# Antibody Fv variants against an Enterobacteriaceae putative cytoplasmic protein

Target, a putative cytoplasmic protein from Enterobacteriaceae: MNDYGDLPLTVLFTSQQIIIETYICPANTIRNTAEFNVFLLRNQKVLPLSSVGITRVKQEEYYVTFGALSLNSSLDDVTLEITTLIENALDIVEITQDYLQE

Starting Fv: VH: EVQLVQSGAEVKKPGASVKVSCKASGYTFNQYAIHWVRQAPGQGLEWIGGIYPHVNVTVYRRKFQGRVTMTADTSTSTVYMELSSLRSEDTAVYYCARFSLETPAFVWGQGTLVTVSS VL: DVQVTQSPSSLSASVGDRVTITCRSSQSVTGGLLPNLLSWYLHKPGKAPQLLIYEASNRASGVPDRFSGSGSGTDFTLTISSLQPEDFATYYCMQRLRTHYTFGQGTKVEIK

A model of the two together, with the target as the first chain:
């Protein structure tokens, strides 16, 4: 049972790591991206087990939260990463409220 | 001024569904989340869940997962909460409320009484 | 699941009494970009809840200074320094943790 709603979540297996990520919002919905980006860069270390970035999908940029795990990670490690990532993403969603374009 | 106006009282039988509306005004609708809180007779306040319209994300308390659906209609500045498989213990006043980080607190609607009885 | 427990569940007091209500969370917030948000509400029958204290210790606009909040971590306190007749109500703490909100079970304050 998931207490956190329906954030879209992607799990990628690469040759060296498991990447788990969720998309927050398109960058073009944010009013002052320069200010917002600096805020994120300064503060993301307080997010447990997650980082924040921008990724390009087709012609659009999106804010994402993501984590990287060893390929040797246990199911418990992966489960903890997923639940923690979702919590962090929702914190970012809450903060975006103050930065939305009108 | 920020206002949340809810739909009127409902009477339902066990097993039915109810859909309560909450129309927002006085602010940019999709900027802030709308949450739902209920109070059964003689009981305390209980948070049900919330919706973030700008990203169309919902968060539900585990107790209600699978029985509750929240949706937003930006064109009418209205949020809906639908609760299914109603039981008598779902009899309560249901409030919608807007949360703001600026003064981290809810601004409340007037409440909607939902009565579930045979 | 976060649990929030208020104490006492109810109390009777006289006008002028000092009243203390406590709120304990089963979990302290660690990490994340938002601080632990703990608020106190007053609720009277037939009315929407009224905010008294936000961020543990800040009085909301228009709230008399007889109301004060304190605490941090998992333990928080609402104090009414001199109870007035209009303070007969049920009081709730509410904690926001990682976009989830949890109310305490409430403390009913009855005037003798």

Every structure and outcome here reflects a computed view of the interface, not a laboratory measurement.

## Light CDR1 and the heavy loops

The first mutant, heavy His54→Ser/light Gly32→Val (numbered sequentially along each chain), had a far looser predicted grip than the start. Heavy His54 had hydrogen-bonded to target Thr96 and rested against Leu100, while light Gly32 had shared a backbone hydrogen bond with target Val46. The mutant could not be placed reliably, and neither replacement could be blamed alone.

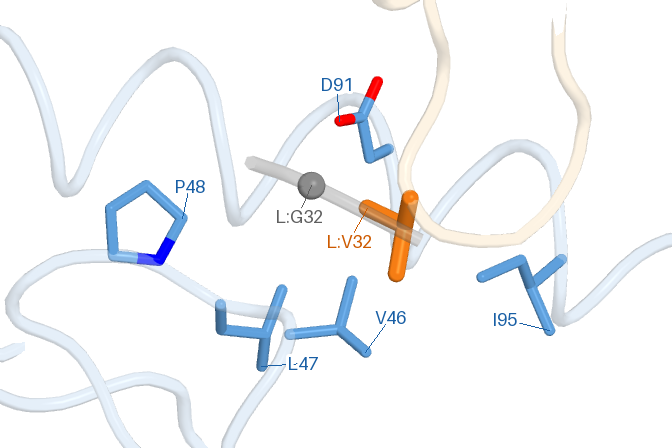
Light Gly32→Val near target Val46, Leu47 and Pro48, with the old side chain gray, the new one orange and target residues blue. The close-ups each come from a single predicted structure, whose polar contacts are dashed; the description keeps to bonds found in a majority of the models.

Relative to the running best, still the start, light Gly32→Pro made a poorer predicted binder. No dependable pose emerged. Proline restricts the backbone and lacks an amide hydrogen, so it may have disrupted the bond to target Val46.

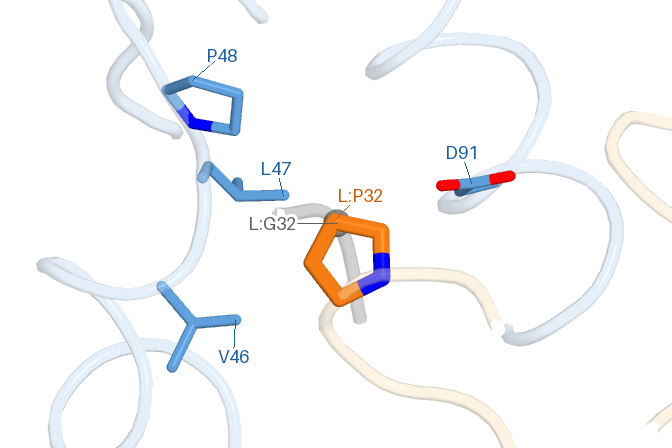
Light Gly32→Pro beside target Val46, Leu47, Pro48 and Asp91.

Bearing light Gly31→Tyr, the Fv was predicted to bind with about unchanged strength. Glycine had only grazed target Val46 and Pro48, whereas tyrosine lay against Pro48. That contact apparently added little, and the replacement was not kept.

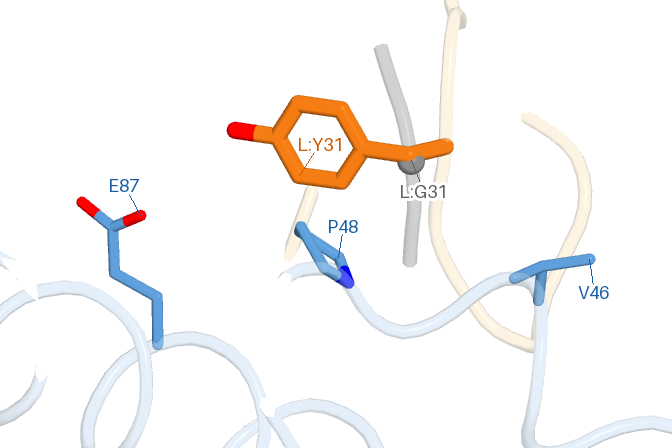
Light Gly31→Tyr with target Val46, Pro48 and Glu87.

Under heavy Val57→Met/Phe99→Tyr, the computed interaction was essentially unaffected. Methionine kept valine's contact with target Leu7 and reached Leu90, while tyrosine lost phenylalanine's contact with target Glu94. Elsewhere, hydrogen bonds appeared to target Asp6 and Asp98, and one to Asn88 disappeared. Gains and losses may have cancelled, and the start remained the running best.

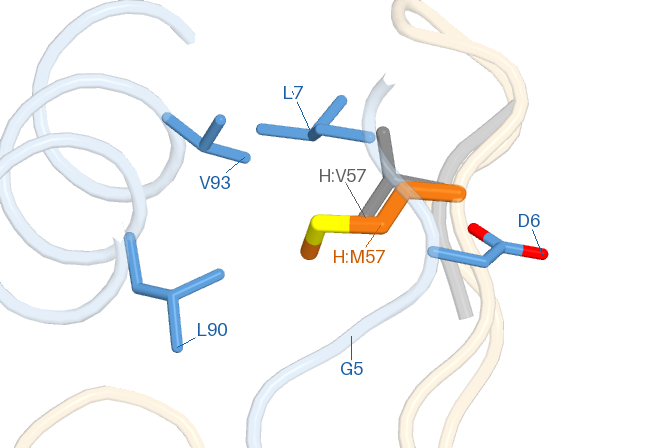
Heavy Val57→Met near target Leu7, Leu90 and Val93.

Against the running best, heavy Phe99→Tyr/light Leu34→Trp lost on predicted binding. Light Leu34 had nestled against target Glu94 and Ile95, where tryptophan may have been too bulky. This remained tentative, since no trustworthy pose emerged and neither replacement was tested alone.

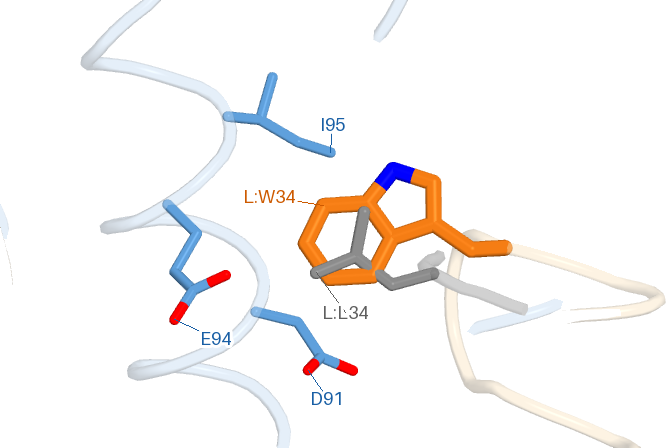
Light Leu34→Trp beside target Asp91, Glu94 and Ile95.

The heavy Tyr52→Lys/light Gly31→Val mutant's modelled hold was much looser than that of the running best. Heavy Tyr52 had covered target Val93, Glu94 and Gln97 and hydrogen-bonded to Glu94. Its loss seemed the likelier cause, as light position 31 had tolerated tyrosine, but the new pose was too uncertain to confirm this.

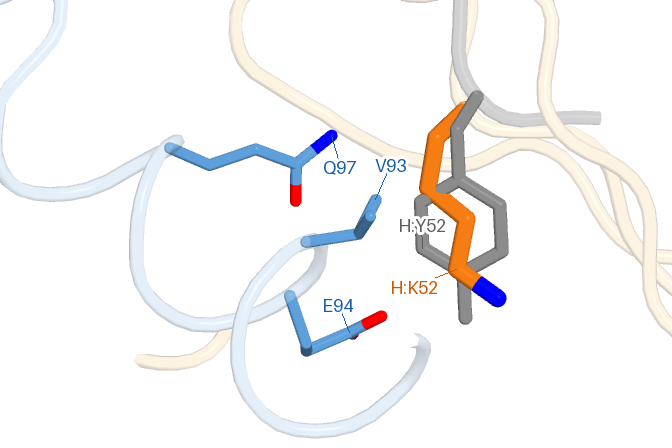
Heavy Tyr52→Lys with target Val93, Glu94 and Gln97.

## Heavy CDR1, the CDR3 loops and the target's C-terminal stretch

The heavy Gln31→Asn mutant's predicted grip was tighter than before, and it became the running best. The shorter amide stayed against target Leu100 but hydrogen-bonded to the backbone of Gln101 instead of Gln97, perhaps suiting the end of the helix better. Heavy Thr58 also gained a backbone bond to target Gly5, and light Leu34 reached target Asp91.

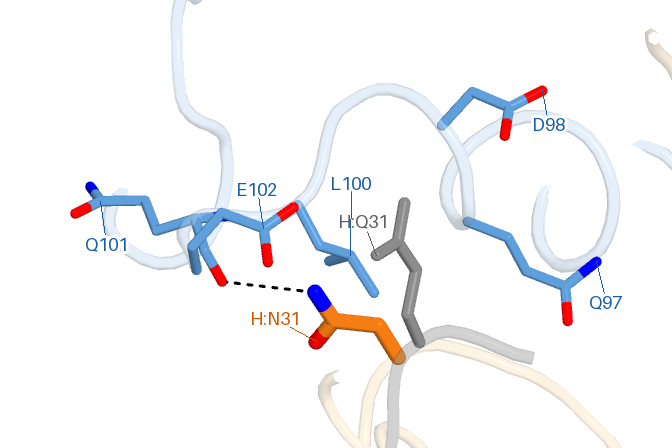
Heavy Gln31→Asn near target Gln97, Leu100 and Gln101.

Relative to this running best, heavy Asn31→Gly/light Arg96→Ile made a far poorer predicted binder. Glycine gave up the bond to target Gln101 and only brushed Leu100. Light Arg96 had formed salt bridges with target Asp91 and Glu94, whereas isoleucine found no lasting partner. Leaving those acids without the arginine was plausibly costly, although the two losses were not separated.

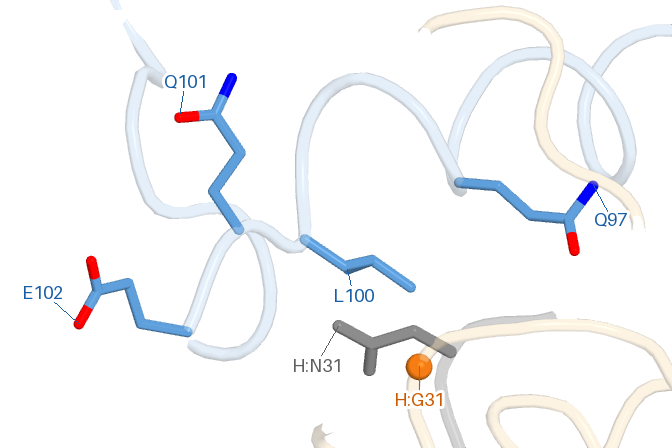
Heavy Asn31→Gly with target Gln97, Leu100 and Gln101.

Bearing heavy Phe99→Leu/Leu101→Lys, the Fv was predicted to bind more strongly, and both replacements were carried forward. Heavy position 99 had no consistent target contact on either side of this comparison. Heavy position 101 exchanged packing against target Glu94 for a salt bridge with Asp98. A positive charge suited this acidic helix face, though the lysine's share of the gain was not isolated.

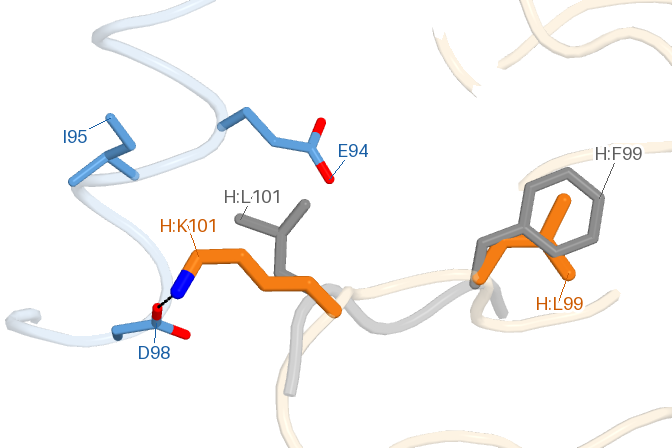
Heavy Phe99→Leu/Leu101→Lys near target Glu94, Ile95 and Asp98.

Under heavy Tyr32→Arg/light Thr99→Ala, the computed interaction was strongly disfavoured. Where tyrosine had leaned on target Gln97, arginine bonded to its backbone but came close to target Arg31, suggesting charge repulsion. Alanine kept threonine's contact with target Leu90 but not Glu87, and heavy Asn31 lost its contacts with target Leu100 and Gln101.

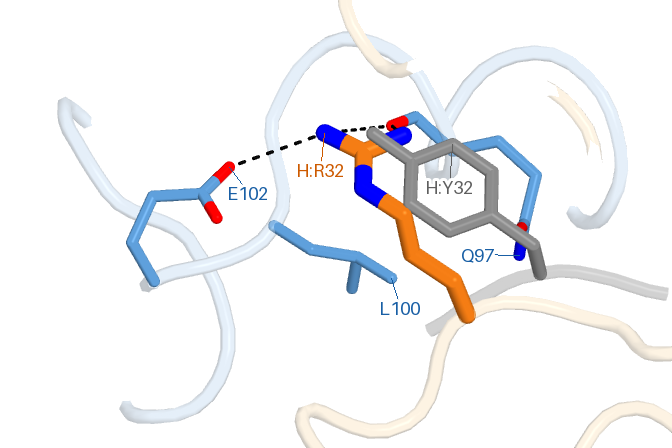
Heavy Tyr32→Arg beside target Gln97, Leu100 and Glu102.

Against the running best, heavy Tyr32→Asn roughly tied on predicted binding and was not kept. Asparagine scarcely reached target Gln97, so the ring's packing there appeared dispensable. The preceding loss therefore probably involved more than removing tyrosine.

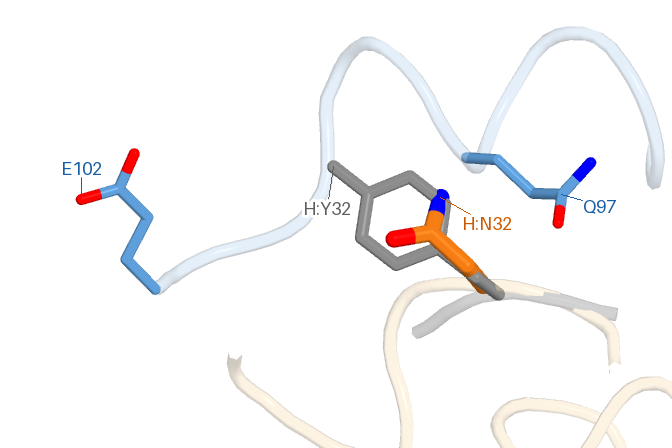
Heavy Tyr32→Asn with target Gln97 and Glu102.

## Heavy CDR2 and its neighbours along the helix

The heavy Tyr52→Leu/light Leu34→Phe mutant's modelled hold was far looser than that of the running best. In a shifted pose, heavy Leu52 met target Ala89, Leu90 and Val93 but lacked tyrosine's contacts with Glu94 and Gln97. Light Phe34 kept target Glu94 and Ile95 but lost Asp91. Hydrogen bonds to target Thr96, Gln97 and Gln101 also disappeared, and new ones elsewhere apparently did not compensate.

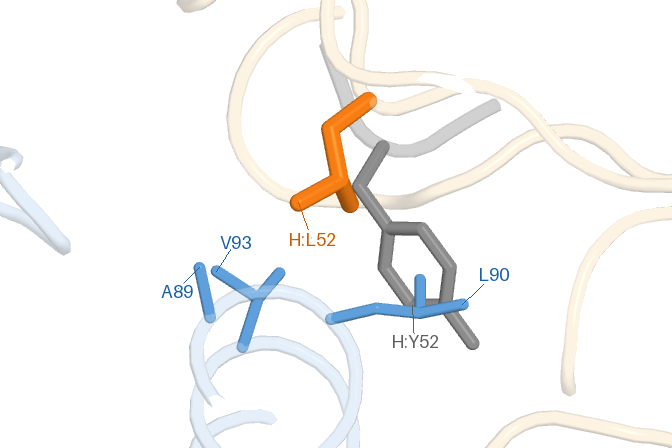
Heavy Tyr52→Leu near target Ala89, Leu90 and Val93, with the old binder laid onto the new pose.

The heavy Thr58→Pro/Ser100→Asp mutant's predicted grip was tighter, making it the running best. Proline traded threonine's backbone bond to target Gly5 for packing against Asp6. Serine had skimmed target Glu94 and Gln97, while aspartate made no persistent contact. Heavy His54 gained contact with target Val93, and light Leu33 a backbone bond to target Asp91, but heavy Asn31 and Tyr32 lost contacts. These mixed changes did not clearly explain the improvement.

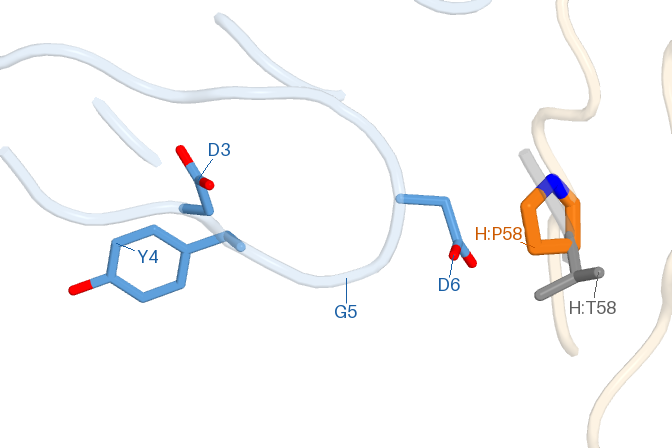
Heavy Thr58→Pro beside target Asp3, Tyr4, Gly5 and Asp6.

Relative to that running best, heavy Val55→Tyr/light Thr99→Tyr made a much poorer predicted binder. Heavy Tyr55 kept valine's contact with target Val93, reached Ile24 and Cys25, and hydrogen-bonded to Thr96. Light Tyr99 touched target Glu87 as well as Leu90. However, heavy His54 lost target Val93 and Thr96, and heavy Pro58 lost target Asp6, suggesting that the added bulk displaced more useful contacts.

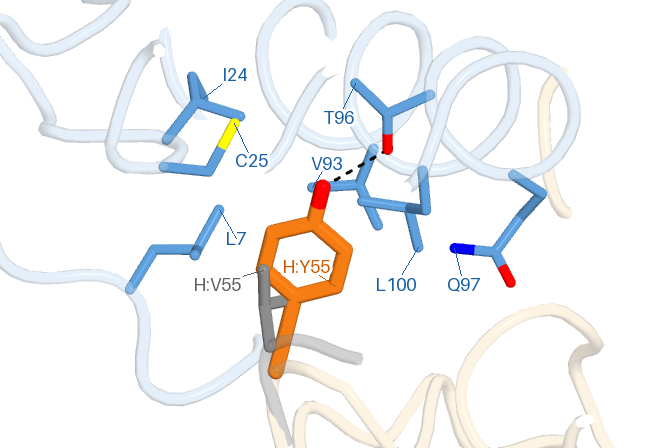
Heavy Val55→Tyr among target Ile24, Cys25, Val93 and Thr96.

Bearing heavy Lys101→Ser, the Fv was predicted to bind less strongly. The salt bridge to target Asp98 vanished and the pose moved. Serine still touched target Asp98 and hydrogen-bonded to Arg31 and the Leu100 backbone, but heavy His54 lost its contacts. This single replacement supported a role for lysine's charge and reach.

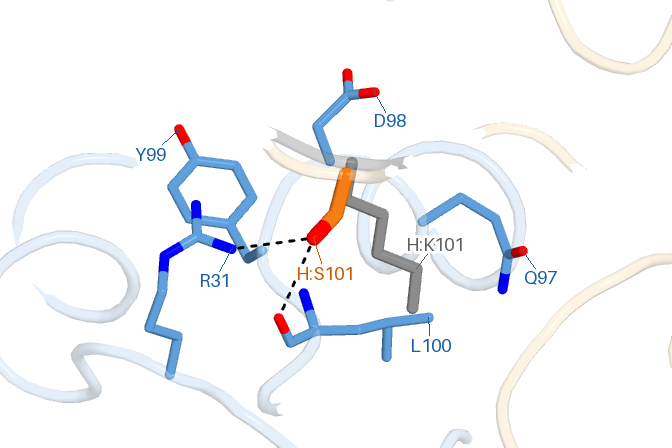
Heavy Lys101→Ser near target Arg31, Asp98 and Leu100, with the old binder superimposed on the new pose.

Under heavy Tyr52→Glu/His54→Ser, the computed interaction was heavily disfavoured. The original rings had together spanned target Val93, Glu94, Thr96, Gln97 and Leu100. Losing them and introducing an acid near target Glu94 could both have hurt, but there was no reliable pose to inspect.

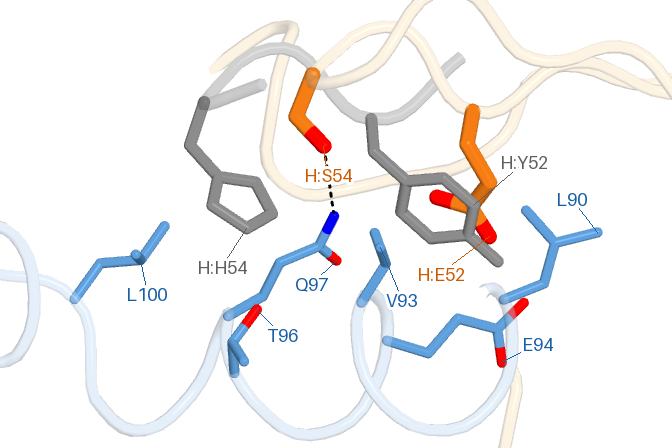
Heavy Tyr52→Glu/His54→Ser with target Val93, Glu94, Thr96, Gln97 and Leu100.

## The whole interface

The overall best carried heavy Gln31→Asn/Thr58→Pro/Phe99→Leu/Ser100→Asp/Leu101→Lys and an unchanged light chain. It was predicted to bind far better than the start, with a confidently modelled interface.

Final Fv: VH: EVQLVQSGAEVKKPGASVKVSCKASGYTFNNYAIHWVRQAPGQGLEWIGGIYPHVNVPVYRRKFQGRVTMTADTSTSTVYMELSSLRSEDTAVYYCARLDKETPAFVWGQGTLVTVSS VL: DVQVTQSPSSLSASVGDRVTITCRSSQSVTGGLLPNLLSWYLHKPGKAPQLLIYEASNRASGVPDRFSGSGSGTDFTLTISSLQPEDFATYYCMQRLRTHYTFGQGTKVEIK

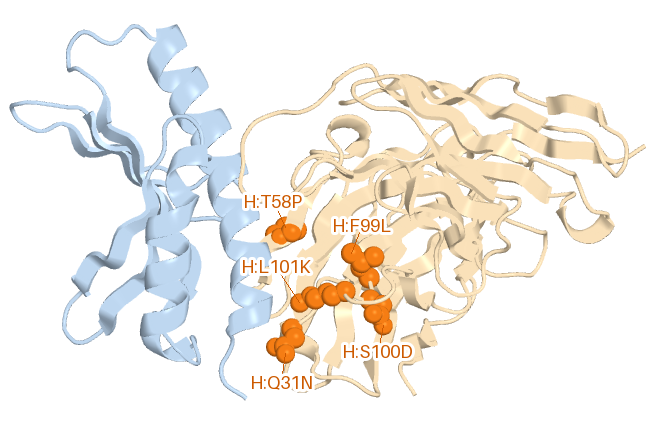
The final complex, with the target pale blue, the binder pale orange and side chains that differ from the start as orange spheres.

The predictions favoured a binder that met the target's Glu87 to Asp98 helix with positive side chains. Light Arg98 paired with target Glu87 and Asp91, light Arg96 with target Glu94, and heavy Lys101 with target Asp98. They also favoured rings able to pack and hydrogen-bond at heavy Tyr52 and His54, although these were only ever replaced in double mutants.

Around that core, the preferred design kept a flexible glycine at light position 32, leucines at light 33 and 34 against target Ile95, and compact side chains at heavy 55 and 58. Asparagine was favoured at heavy 31, though its contacts did not persist. Light 31 and heavy 32 and 57 each tolerated a replacement without predicted gain.

The predictions argued against proline at light 32 and against removing the salt bridges. Less certainly, because the evidence came from paired replacements, they discouraged larger rings at heavy 55 or light 34 and 99, a positive charge near target Arg31, and an acid near target Glu94.